Sequence edits in a minibinder against GumN

The target is the Vibrio polysaccharide biosynthesis protein GumN.

Target sequence: MINKLWVNMLALTLSLPAFSEPLVWQVSNGVTEFRITGSIHVGSQALYPLPKEIEHFLPTSKGLIIEADLTESSEVQYPIPRYTSEQVLDKEQKAALEQIARMLNLPLDQVRLSPPWVSALTIQIAQIAQLGYHAELGVDNYLIELAKQHQLPLIPLESVQFQINLLANMPQDGKELLISALEQYAEGEQLLSCLIESWSKGDGPNLGKFADVSELSPQLEKVMMTDRNHAWAEQLEQRAQQQPGKYTVVVGTLHLVGKENLLELMEAKGFRVVQLTQSQQAKCAFD

Starting binder: LEEVYKEQLKFMEDNKFPPEFIEAFKDFYEDIKDNDDDDDDDDDKILKLYYFFAVILASTFLIFF

Computed backbone of the complex, before any changes:
């Protein structure tokens, strides 16, 4: 006689595979709920769909809160550049710039004669595109398109002018950013792959370490990250009091992890912060 | 002017920037091209086009920050 009880008990002990997904938080004060996720502003089709905690929540929102709305850029004041990239580079760095421009099929005069911050961004974007990641598939663009489909307003936290001033007011027009881009070029694929894995698995601690490998000065990190987090926390607190309801929030992922992150600042303001998604540790590491 | 515009537009198209960014750039070019008052010469228009392109790059790059 076959004992069917043994077969049924064995089947009940089978474990399910681990599940993980990008980070999504609920941030609430009882009358307002912000549902917050971190963006990677470039992506591939493999990132989608996003967690249901964001995709299904967005249509119930009063609006999508984003960093800035580029379609409102017509009144931007244009800082006059003070330096070209070749003016701030030494001989070896100029050779690296020329080699990188050739590898990325970029017009050499464009990268040599642009302000350093422009050349740095041009290099990084072109490298990311060669790796198969594009801005049209970025998480923020995906959510902006979904918000438009549901006729939801876009609520910018910053002006485009503010964002331009961050970059254009860097010392020597962003020399530090350009040198970092040149020095990290050879590691670009590994850095992007680890960022994507860490984001996909919701590995907040590993994402928090990314700032260390960027090699940006503490002053630049303050201007680009910490000060903005404080300003955004003030804006979200004011909105929660003055216009209560449900909002979806998307900001760059690095604003949601590490020291003085936006979530930590909102919790300090009395909001309840709860992670809604399951996380897993990434196999890669930022050293 | 037009040569710089075409080069910058090609970069954004080749790198698959969002259509809204590309359309905003095209609209800006048409505005500065047609708004040919006496005070702006070609070098000033090229500078304006260059910085609008840089605005688009900055908004894409602040992906990590």
């Amino acid at each position: 006689m076959i004992n069917k009880l043994w077969v049924n008990m064995l089947a009940l002990t089978l474990s399910l595979p681990a599940f993980s997904e990008p980070l999504v938080w609920q941030v609430s004060n009882g009358v307002t709920e912000f549902r917050i996720t971190g963006s990677i502003h470039v992506g591939s089709q493999a990132l989608y769909p996003l967690p249901k905690e964001i995709e299904h929540f967005l249509p119930t929102s009063k609006g999508l809160i984003i960093e800035a709305d580029l379609t409102e850029s017509s009144e931007v004041q244009y800082p006059i550049p003070r330096y070209t990239s070749e003016q701030v580079l030494d001989k070896e760095q100029k050779a690296a710039l020329e080699q990188i421009a050739r590898m990325l099929n970029l017009p050499l005069d464009q990268v040599r004669l642009s302000p350093p911050w422009v050349s740095a961004l041009t290099i990084q974007i072109a490298q990311i595109a060669q790796l198969g990641y594009h801005a049209e598939l970025g998480v923020d663009n995906y959510l902006i398109e979904l918000a438009k489909q549901h006729q939801l307003p876009l609520i910018p936290l910053e002006s485009v002018q503010f964002q331009i001033n961050l970059l254009a007011n860097m010392p020597q027009d962003g020399k530090e950013l350009l040198i970092s881009a040149l020095e990290q070029y050879a590691e670009g694929e590994q850095l992007l792959s680890c960022l994507i894995e860490s984001w996909s698995k919701g590995d907040g601690p590993n994402l928090g370490k990314f700032a260390d490998v960027s090699e940006l000065s503490p002053q630049l990190e303050k201007v680009m990250m910490t000060d903005r987090n404080h300003a955004w926390a003030e804006q979200l607190e004011q909105r929660a009091q003055q216009q209560p309801g449900k909002y979806t929030v998307v900001v760059g992922t690095l604003h949601l992890v590490g020291k003085e992150n936006l979530l930590e600042l909102m919790e300090a303001k009395g909001f309840r912060v709860v992670q809604l998604t399951q996380s897993q540790q990434a196999k890669c590491a930022f050293d | 002017l037009e040569e710089v515009y075409k080069e910058q537009l090609k970069f954004m198209e080749d790198n698959k920037f969002p259509p809204e960014f590309i359309e905003a750039f095209k609209d800006f070019y048409e505005d500065i091209k047609d708004n040919d008052d006496d005070d702006d010469d070609d070098d000033d228009k090229i500078l304006k086009l260059y910085y609008f392109f840089a605005v688009i790059l900055a908004s894409t790059f602040l992906i990590f920050f």

Every structure and outcome here is a computational prediction, not a laboratory measurement.

1. Q: In the starting binder, our first reference, Phe17 rests on target Ile125, and Tyr51 on target Tyr78, Pro79 and Pro81. Is predicted binding worse or better with Phe17→Trp and Tyr51→His? A: Worse. The mutant cannot be placed reliably on the target. Tryptophan may be too bulky, or histidine a poor fit, but their effects cannot be separated.

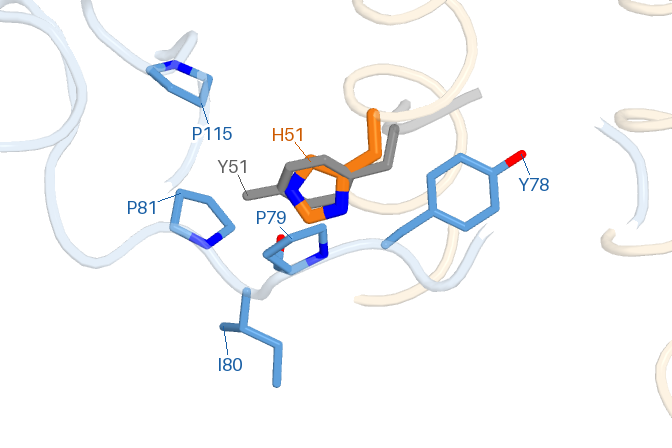
Tyr51→His near target Tyr78, Pro79 and Pro81, with the old side chain gray, the new one orange and target residues blue. Dashes in these pictures mark polar contacts in a single prediction; some don't hold up in repeat predictions, and the text doesn't count them.

2. Q: Binder Phe21 touches target Leu70, Leu62's backbone hydrogen-bonds to target His41, Phe64 meets target Ile128 and Leu195, and Phe65 meets target Leu216, Met224 and Met225. Would Phe21→Trp, Leu62→Gly, Phe64→Tyr and Phe65→Asp tighten or loosen the modelled grip? A: Neither, likely. Trp21 keeps its partner, while the binder's tail loses packing. Asp65 nears the like-charged target Glu67 but forms a backbone hydrogen bond with target Leu254, which may compensate.

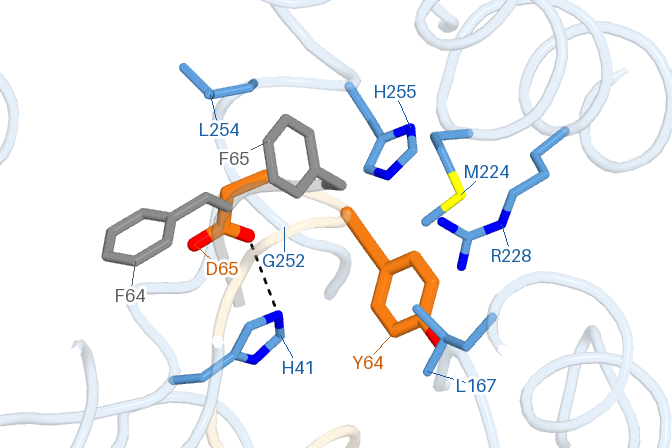
Phe65→Asp and Phe64→Tyr near target His41, Met224 and Leu254.

3. Q: Binder loop residue Pro18 lies against target Ala135, Glu136 and Asn141, and Phe21 against target Leu70. How do Pro18→Lys and Phe21→Asn affect the computed favourability of binding? A: It is essentially unaffected. Lys18 retains only target Asn141, and Asn21 has no lasting contact, suggesting that neither original side chain is essential.

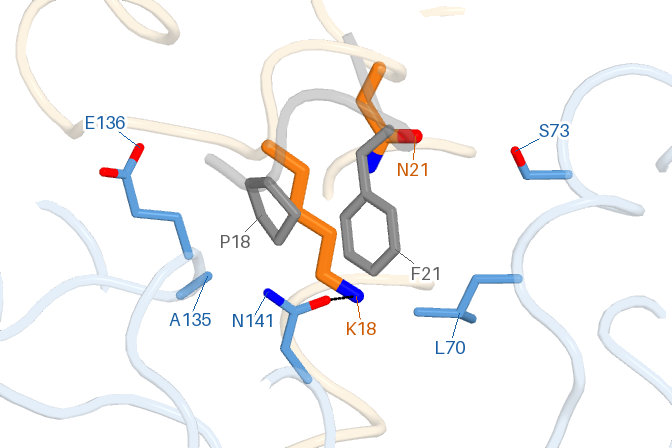
Pro18→Lys and Phe21→Asn beside target Leu70, Glu136 and Asn141.

4. Q: Binder Asn15 touches target Ala129, and Val55 touches target Ile164. Would Asn15→Ser and Val55→Ile be expected to make this mutant bind differently from the reference? A: No, essentially no differently. Ser15 only grazes the target. Ile55 adds target Val76 and Tyr78, but binder Phe28 and Phe52 lose that tyrosine, perhaps cancelling the gain.

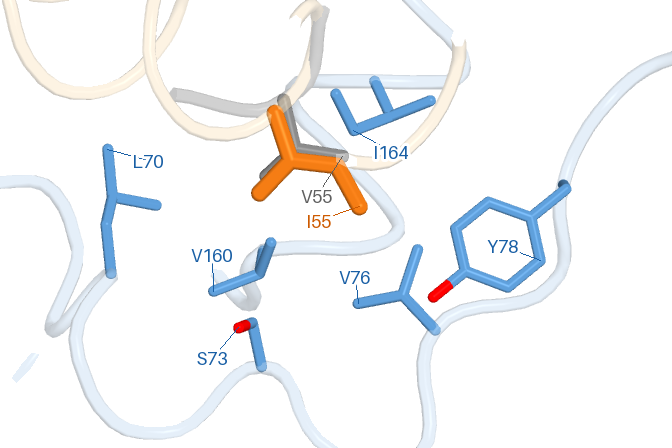
Val55→Ile among target Val76, Tyr78 and Ile164.

5. Q: In the binder's third helix, Lys48 brushes target Tyr78, Thr60 meets target Ile125, and Phe64 meets target Ile128 and Leu195. Is predicted binding worse or better with Lys48→Leu, Thr60→Ile and Phe64→Tyr? A: Neither; about unchanged. Leu48 finds no steady partner, Ile60 adds target Ala135, and Tyr64 moves to target Gln124 and Phe210, apparently trading one patch for a comparable one.

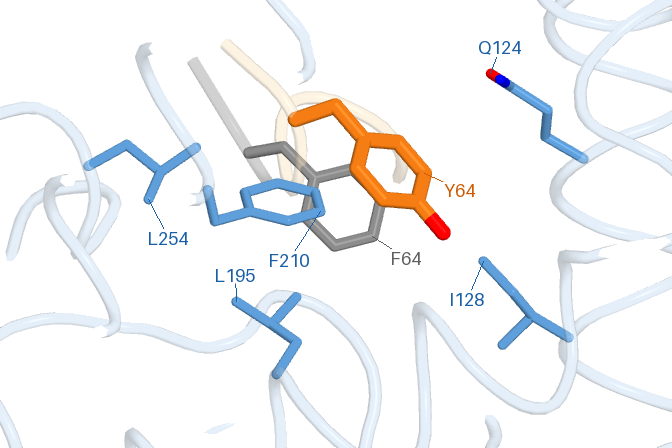
Phe64→Tyr among target Gln124, Ile128, Leu195 and Phe210.

6. Q: Binder Lys16 leans on target His134 and pairs backbones with target Glu136, while Phe64 contacts target Ile128 and Leu195. Would Lys16→His and Phe64→Glu tighten or loosen the predicted grip? A: Neither, likely. His16 keeps the backbone pairing and adds a hydrogen bond to target His134. That may offset the packing lost with Glu64, which hardly reaches the target.

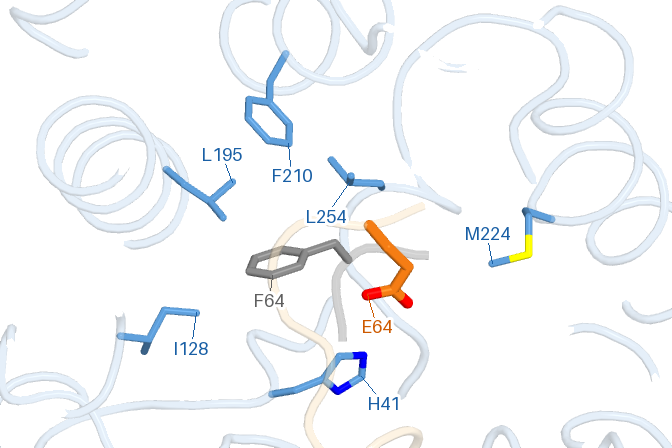
Phe64→Glu near target His41, Ile128, Leu195 and Leu254.

7. Q: In the binder's first helix, Phe11 sits against target Leu106, Thr122 and Ile125, and Asn15 against target Ala129; farther along, Leu62's backbone bonds to target His41. How do Phe11→Tyr, Asn15→Ser and Leu62→Phe affect the computed favourability of binding? A: It goes up, and this mutant becomes the reference. Tyr11 hydrogen-bonds to the backbone of target Thr122, Phe62 packs against target Met224, and Ser15 makes only glancing contacts. The added hydroxyl and ring are plausible contributors, though neither is tested alone.

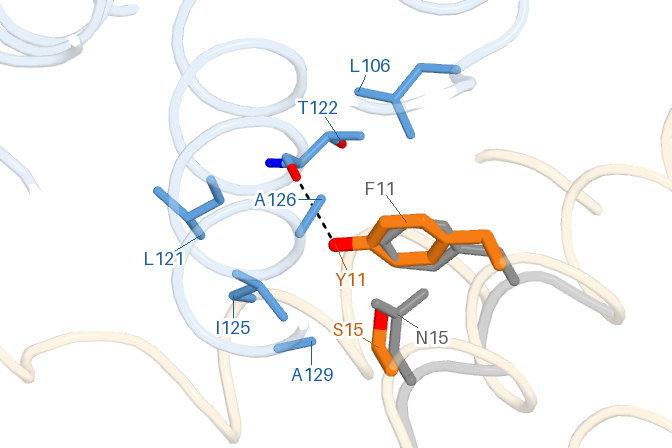
Phe11→Tyr and Asn15→Ser beside target Leu106, Thr122 and Ala129.

8. Q: Midway along the binder's third helix, Ala54 faces target Trp117 and Leu57 faces target Leu121. Would Ala54→Gln and Leu57→Lys leave the mutant binding any differently from the reference? A: Yes, far more weakly, by prediction. No dependable bound arrangement emerges, probably because long polar side chains must shed water against this hydrophobic surface for little return.

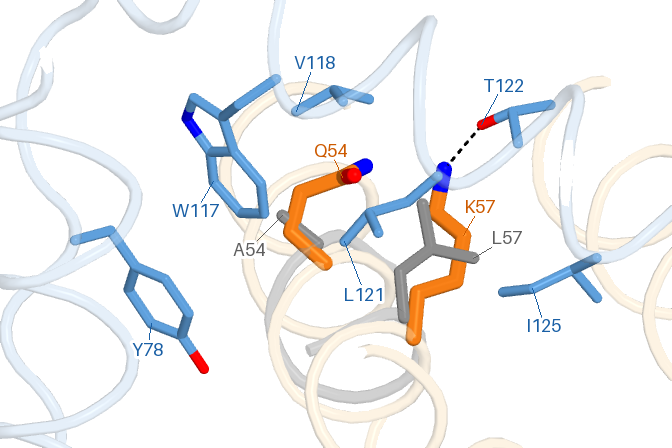
Leu57→Lys and Ala54→Gln near target Trp117, Val118 and Leu121.

9. Q: Binder Lys16 contacts target His134 and Glu136, Phe21 target Leu70, and Leu57 target Leu121. Is modelled binding worse or better with Lys16→Tyr, Phe21→His and Leu57→Asn? A: Far worse, and the mutant's placement is uncertain. Positions 16 and 21 have tolerated other edits, so suspicion, though not proof, falls on another polar replacement of Leu57.

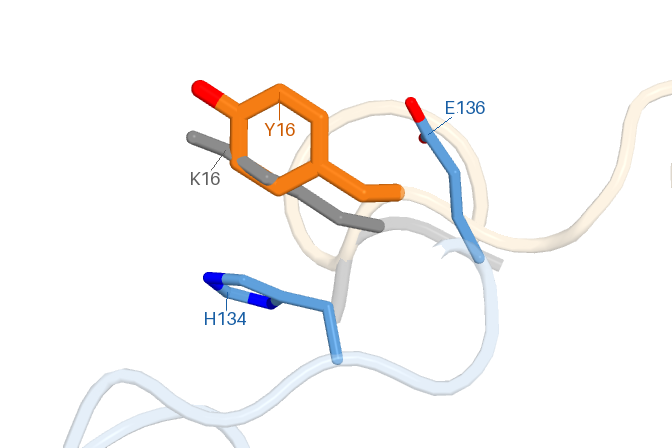
Lys16→Tyr beside target His134 and Glu136.

10. Q: Binder Phe21 rests on target Leu70, while Phe53 skims target Gln110 and Thr122. Would Phe21→Tyr and Phe53→Asn tighten or loosen the predicted grip? A: Loosen it. Tyr21 keeps the same partner, and Asn53 has none. These contacts explain little; perhaps Phe53 supports the binder's own fold, and asparagine suits a helix poorly.

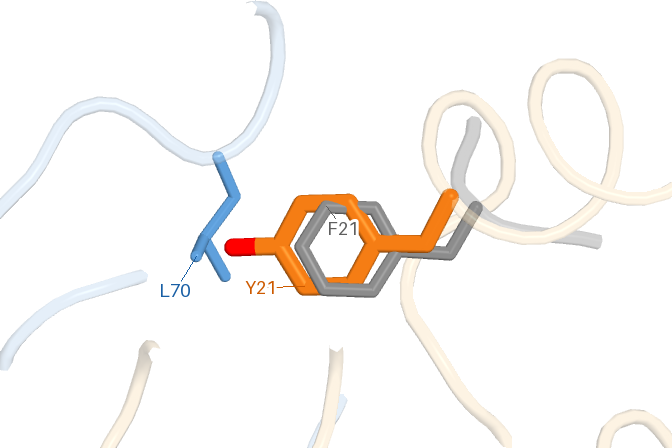
Phe21→Tyr beside target Leu70.

11. Q: Binder Lys16 lies along target His134 and Glu136, and Tyr51 against target Tyr78. How is the computed favourability of binding affected by Lys16→Arg and Tyr51→Glu? A: It goes up, and both edits enter the reference. Arg16 preserves the loop contacts and adds a salt bridge to target Glu136, while Glu51 still meets target Tyr78. The new charge pair is a reasonable explanation, although either edit could contribute.

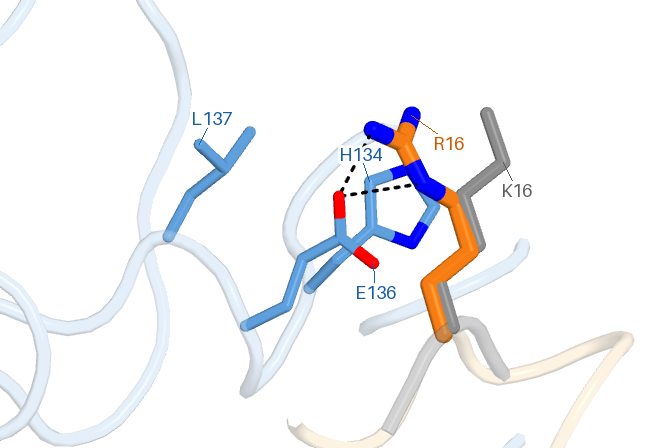
Lys16→Arg near target His134, Glu136 and Leu137.

12. Q: Binder Glu7 touches target Pro107; Val55, target Val76 and Ile164; Ile63, target Val42 and Ile128; and Phe64, target Ile128, Leu195 and Phe210. Would Glu7→Met, Val55→Ile, Ile63→Ser and Phe64→Met make the mutant bind differently from the reference? A: Yes, it is predicted to bind far more strongly, and all four edits carry forward. Met7 adds target Gln110, and Ile55 keeps valine's partners. Ser63 makes a backbone hydrogen bond to target Ser39, Met64 meets target His41, Ile125 and Ile128, and binder Phe65 pairs backbones with target Leu254. A smaller residue beside a flexible one may let the tail settle better, but no edit is isolated.

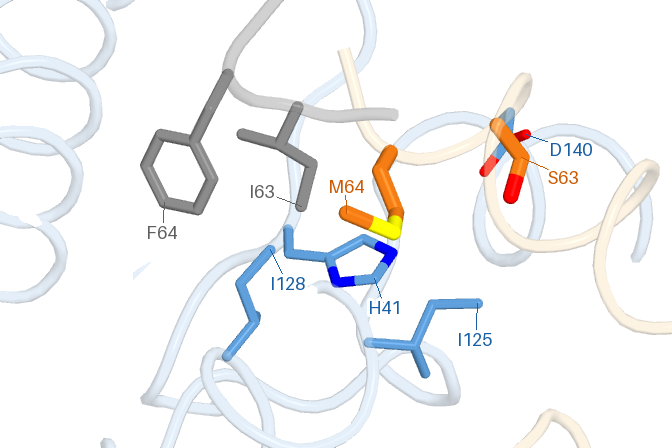
Phe64→Met and Ile63→Ser near target His41, Ile128 and Asp140, with the old binder laid onto the new pose.

13. Q: Binder Tyr11 packs against target Leu106 and hydrogen-bonds to target Thr122, Pro18 meets target Ala135, and Gln8 and Pro19 graze target Gln110 and Glu136, respectively. Is predicted binding worse or better with Gln8→His, Tyr11→Phe, Pro18→Tyr and Pro19→Asp? A: Far worse, with no trustworthy complex to inspect. Removing the hydroxyl and both stiffening prolines may be jointly costly; Phe11 itself is accommodated in the starting binder.

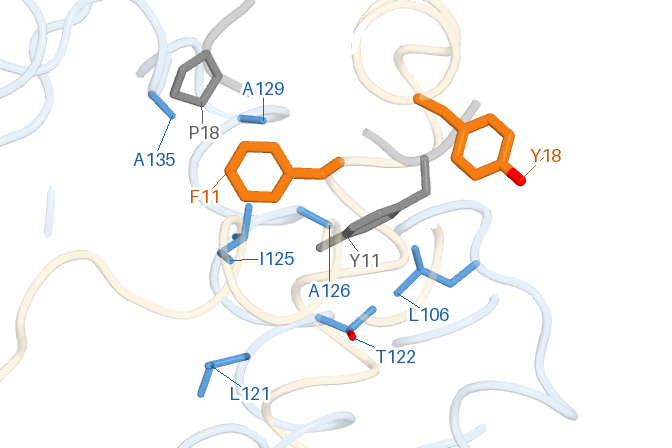
Tyr11→Phe and Pro18→Tyr near target Leu106, Thr122 and Ala135, with the mutant laid onto the earlier design's pose.

14. Q: Binder Tyr11 contacts target Leu106 and Thr122, and Ser63 has its backbone bond to target Ser39. Would Tyr11→Gln and Ser63→Phe tighten or loosen the modelled grip? A: Loosen it greatly. Gln11 bonds to target Gln110 instead, Phe63 lies against target Met224 and Arg228, and binder Phe65 loses its backbone bond with target Leu254. Both the missing ring at 11 and the rearranged tail may matter.

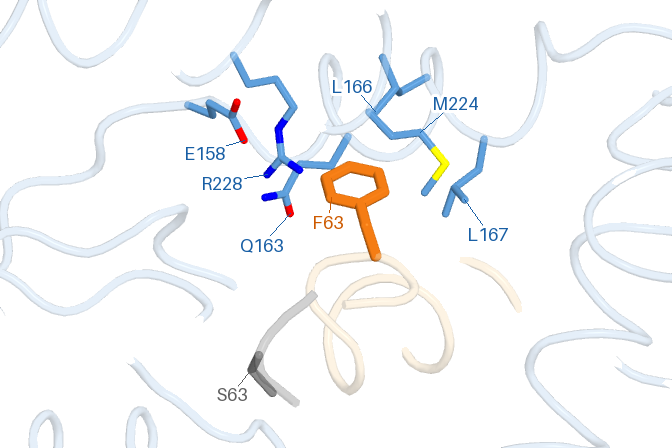
Ser63→Phe near target Met224 and Arg228, with the old binder laid onto the new pose.

15. Q: Binder Glu20 sits near target Glu145, Phe53 skims target Gln110 and Thr122, and Ala54 and Ala58 press against target Trp117, with Ala54 also touching target Tyr78. How do Glu20→Ile, Phe53→Leu, Ala54→Leu and Ala58→Arg affect the computed favourability of binding? A: It goes down sharply, and no convincing placement emerges. The alanines probably occupy spaces too tight for larger side chains, which would also fit mutant 8.

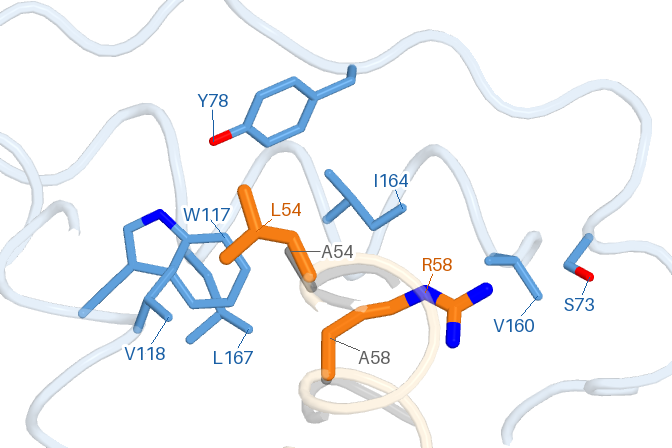
Ala58→Arg and Ala54→Leu among target Tyr78, Trp117 and Ile164.

16. Q: Binder Glu20 neighbours the like-charged target Glu145, Phe21 touches target Leu70, Ile56 has no steady partner, and Phe61 meets target Leu121 and Met224. Would Glu20→Arg, Phe21→Tyr, Ile56→Leu and Phe61→Trp leave the mutant binding differently from the reference? A: Yes, more strongly in the prediction, and all four edits are kept. Arg20 hydrogen-bonds to target Asn141, while Tyr21 and Leu56 share target Leu70. Trp61 adds target Ile125, Leu167 and Leu177, plus a hydrogen bond to target Gln124. Fuller packing and relief of charge repulsion may both help.

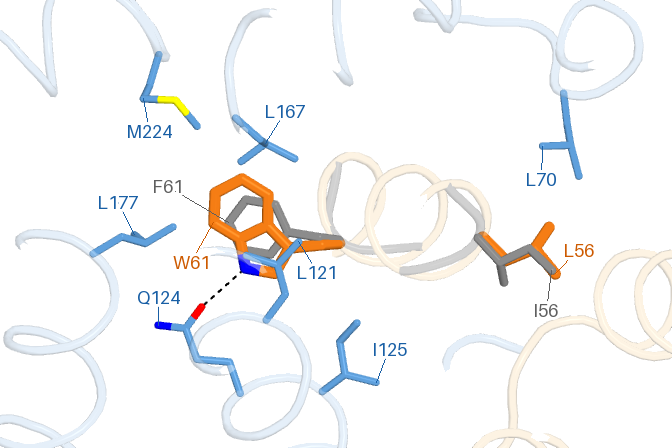
Phe61→Trp and Ile56→Leu among target Leu70, Leu121, Gln124 and Met224.

Mutant 16 is the best design overall, combining its own edits with those of mutants 7, 11 and 12. It has a confidently modelled interface and is predicted to bind far better than the starting binder.

Final binder: LEEVYKMQLKYMEDSRFPPRYIEAFKDFYEDIKDNDDDDDDDDDKILKLYEFFAILLASTWFSMF

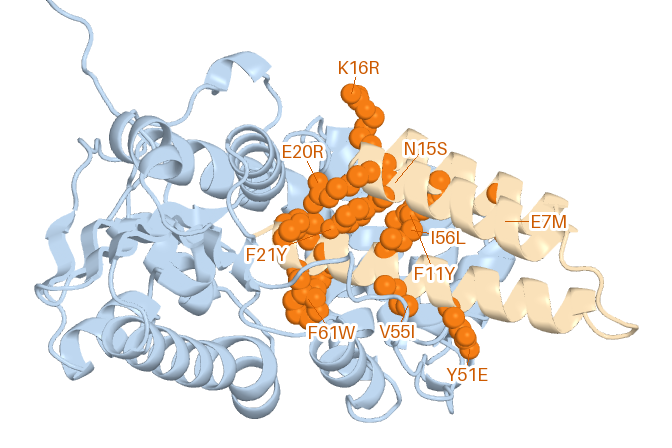
The final complex, with the target pale blue, the binder pale orange and side chains that differ from the start as orange spheres.

What, then, does GumN want from a binder? Since edits always come in groups here, individual preferences are inferences. The predictions favour a largely hydrophobic face on the binder's third helix: small alanines at 54 and 58 near target Trp117, leucine at 57 against target Leu121, and aromatic rings at 61 and 62 around target Met224. In the tail they favour small Ser63 and flexible Met64, with backbone hydrogen bonds from this stretch to target Ser39, His41 and Leu254.

Around that core, they favour side chains that reach specific polar partners: binder Tyr11 for the backbone of target Thr122, Arg16 for target Glu136, and Arg20 for target Asn141. Binder positions 21 and 64 accept varied chemistry. The edits to avoid are those found in the weakest predicted binders: polar residues at 57, bulk at 54, 58 or 63, loss of Tyr11, and replacement of both prolines at 18 and 19.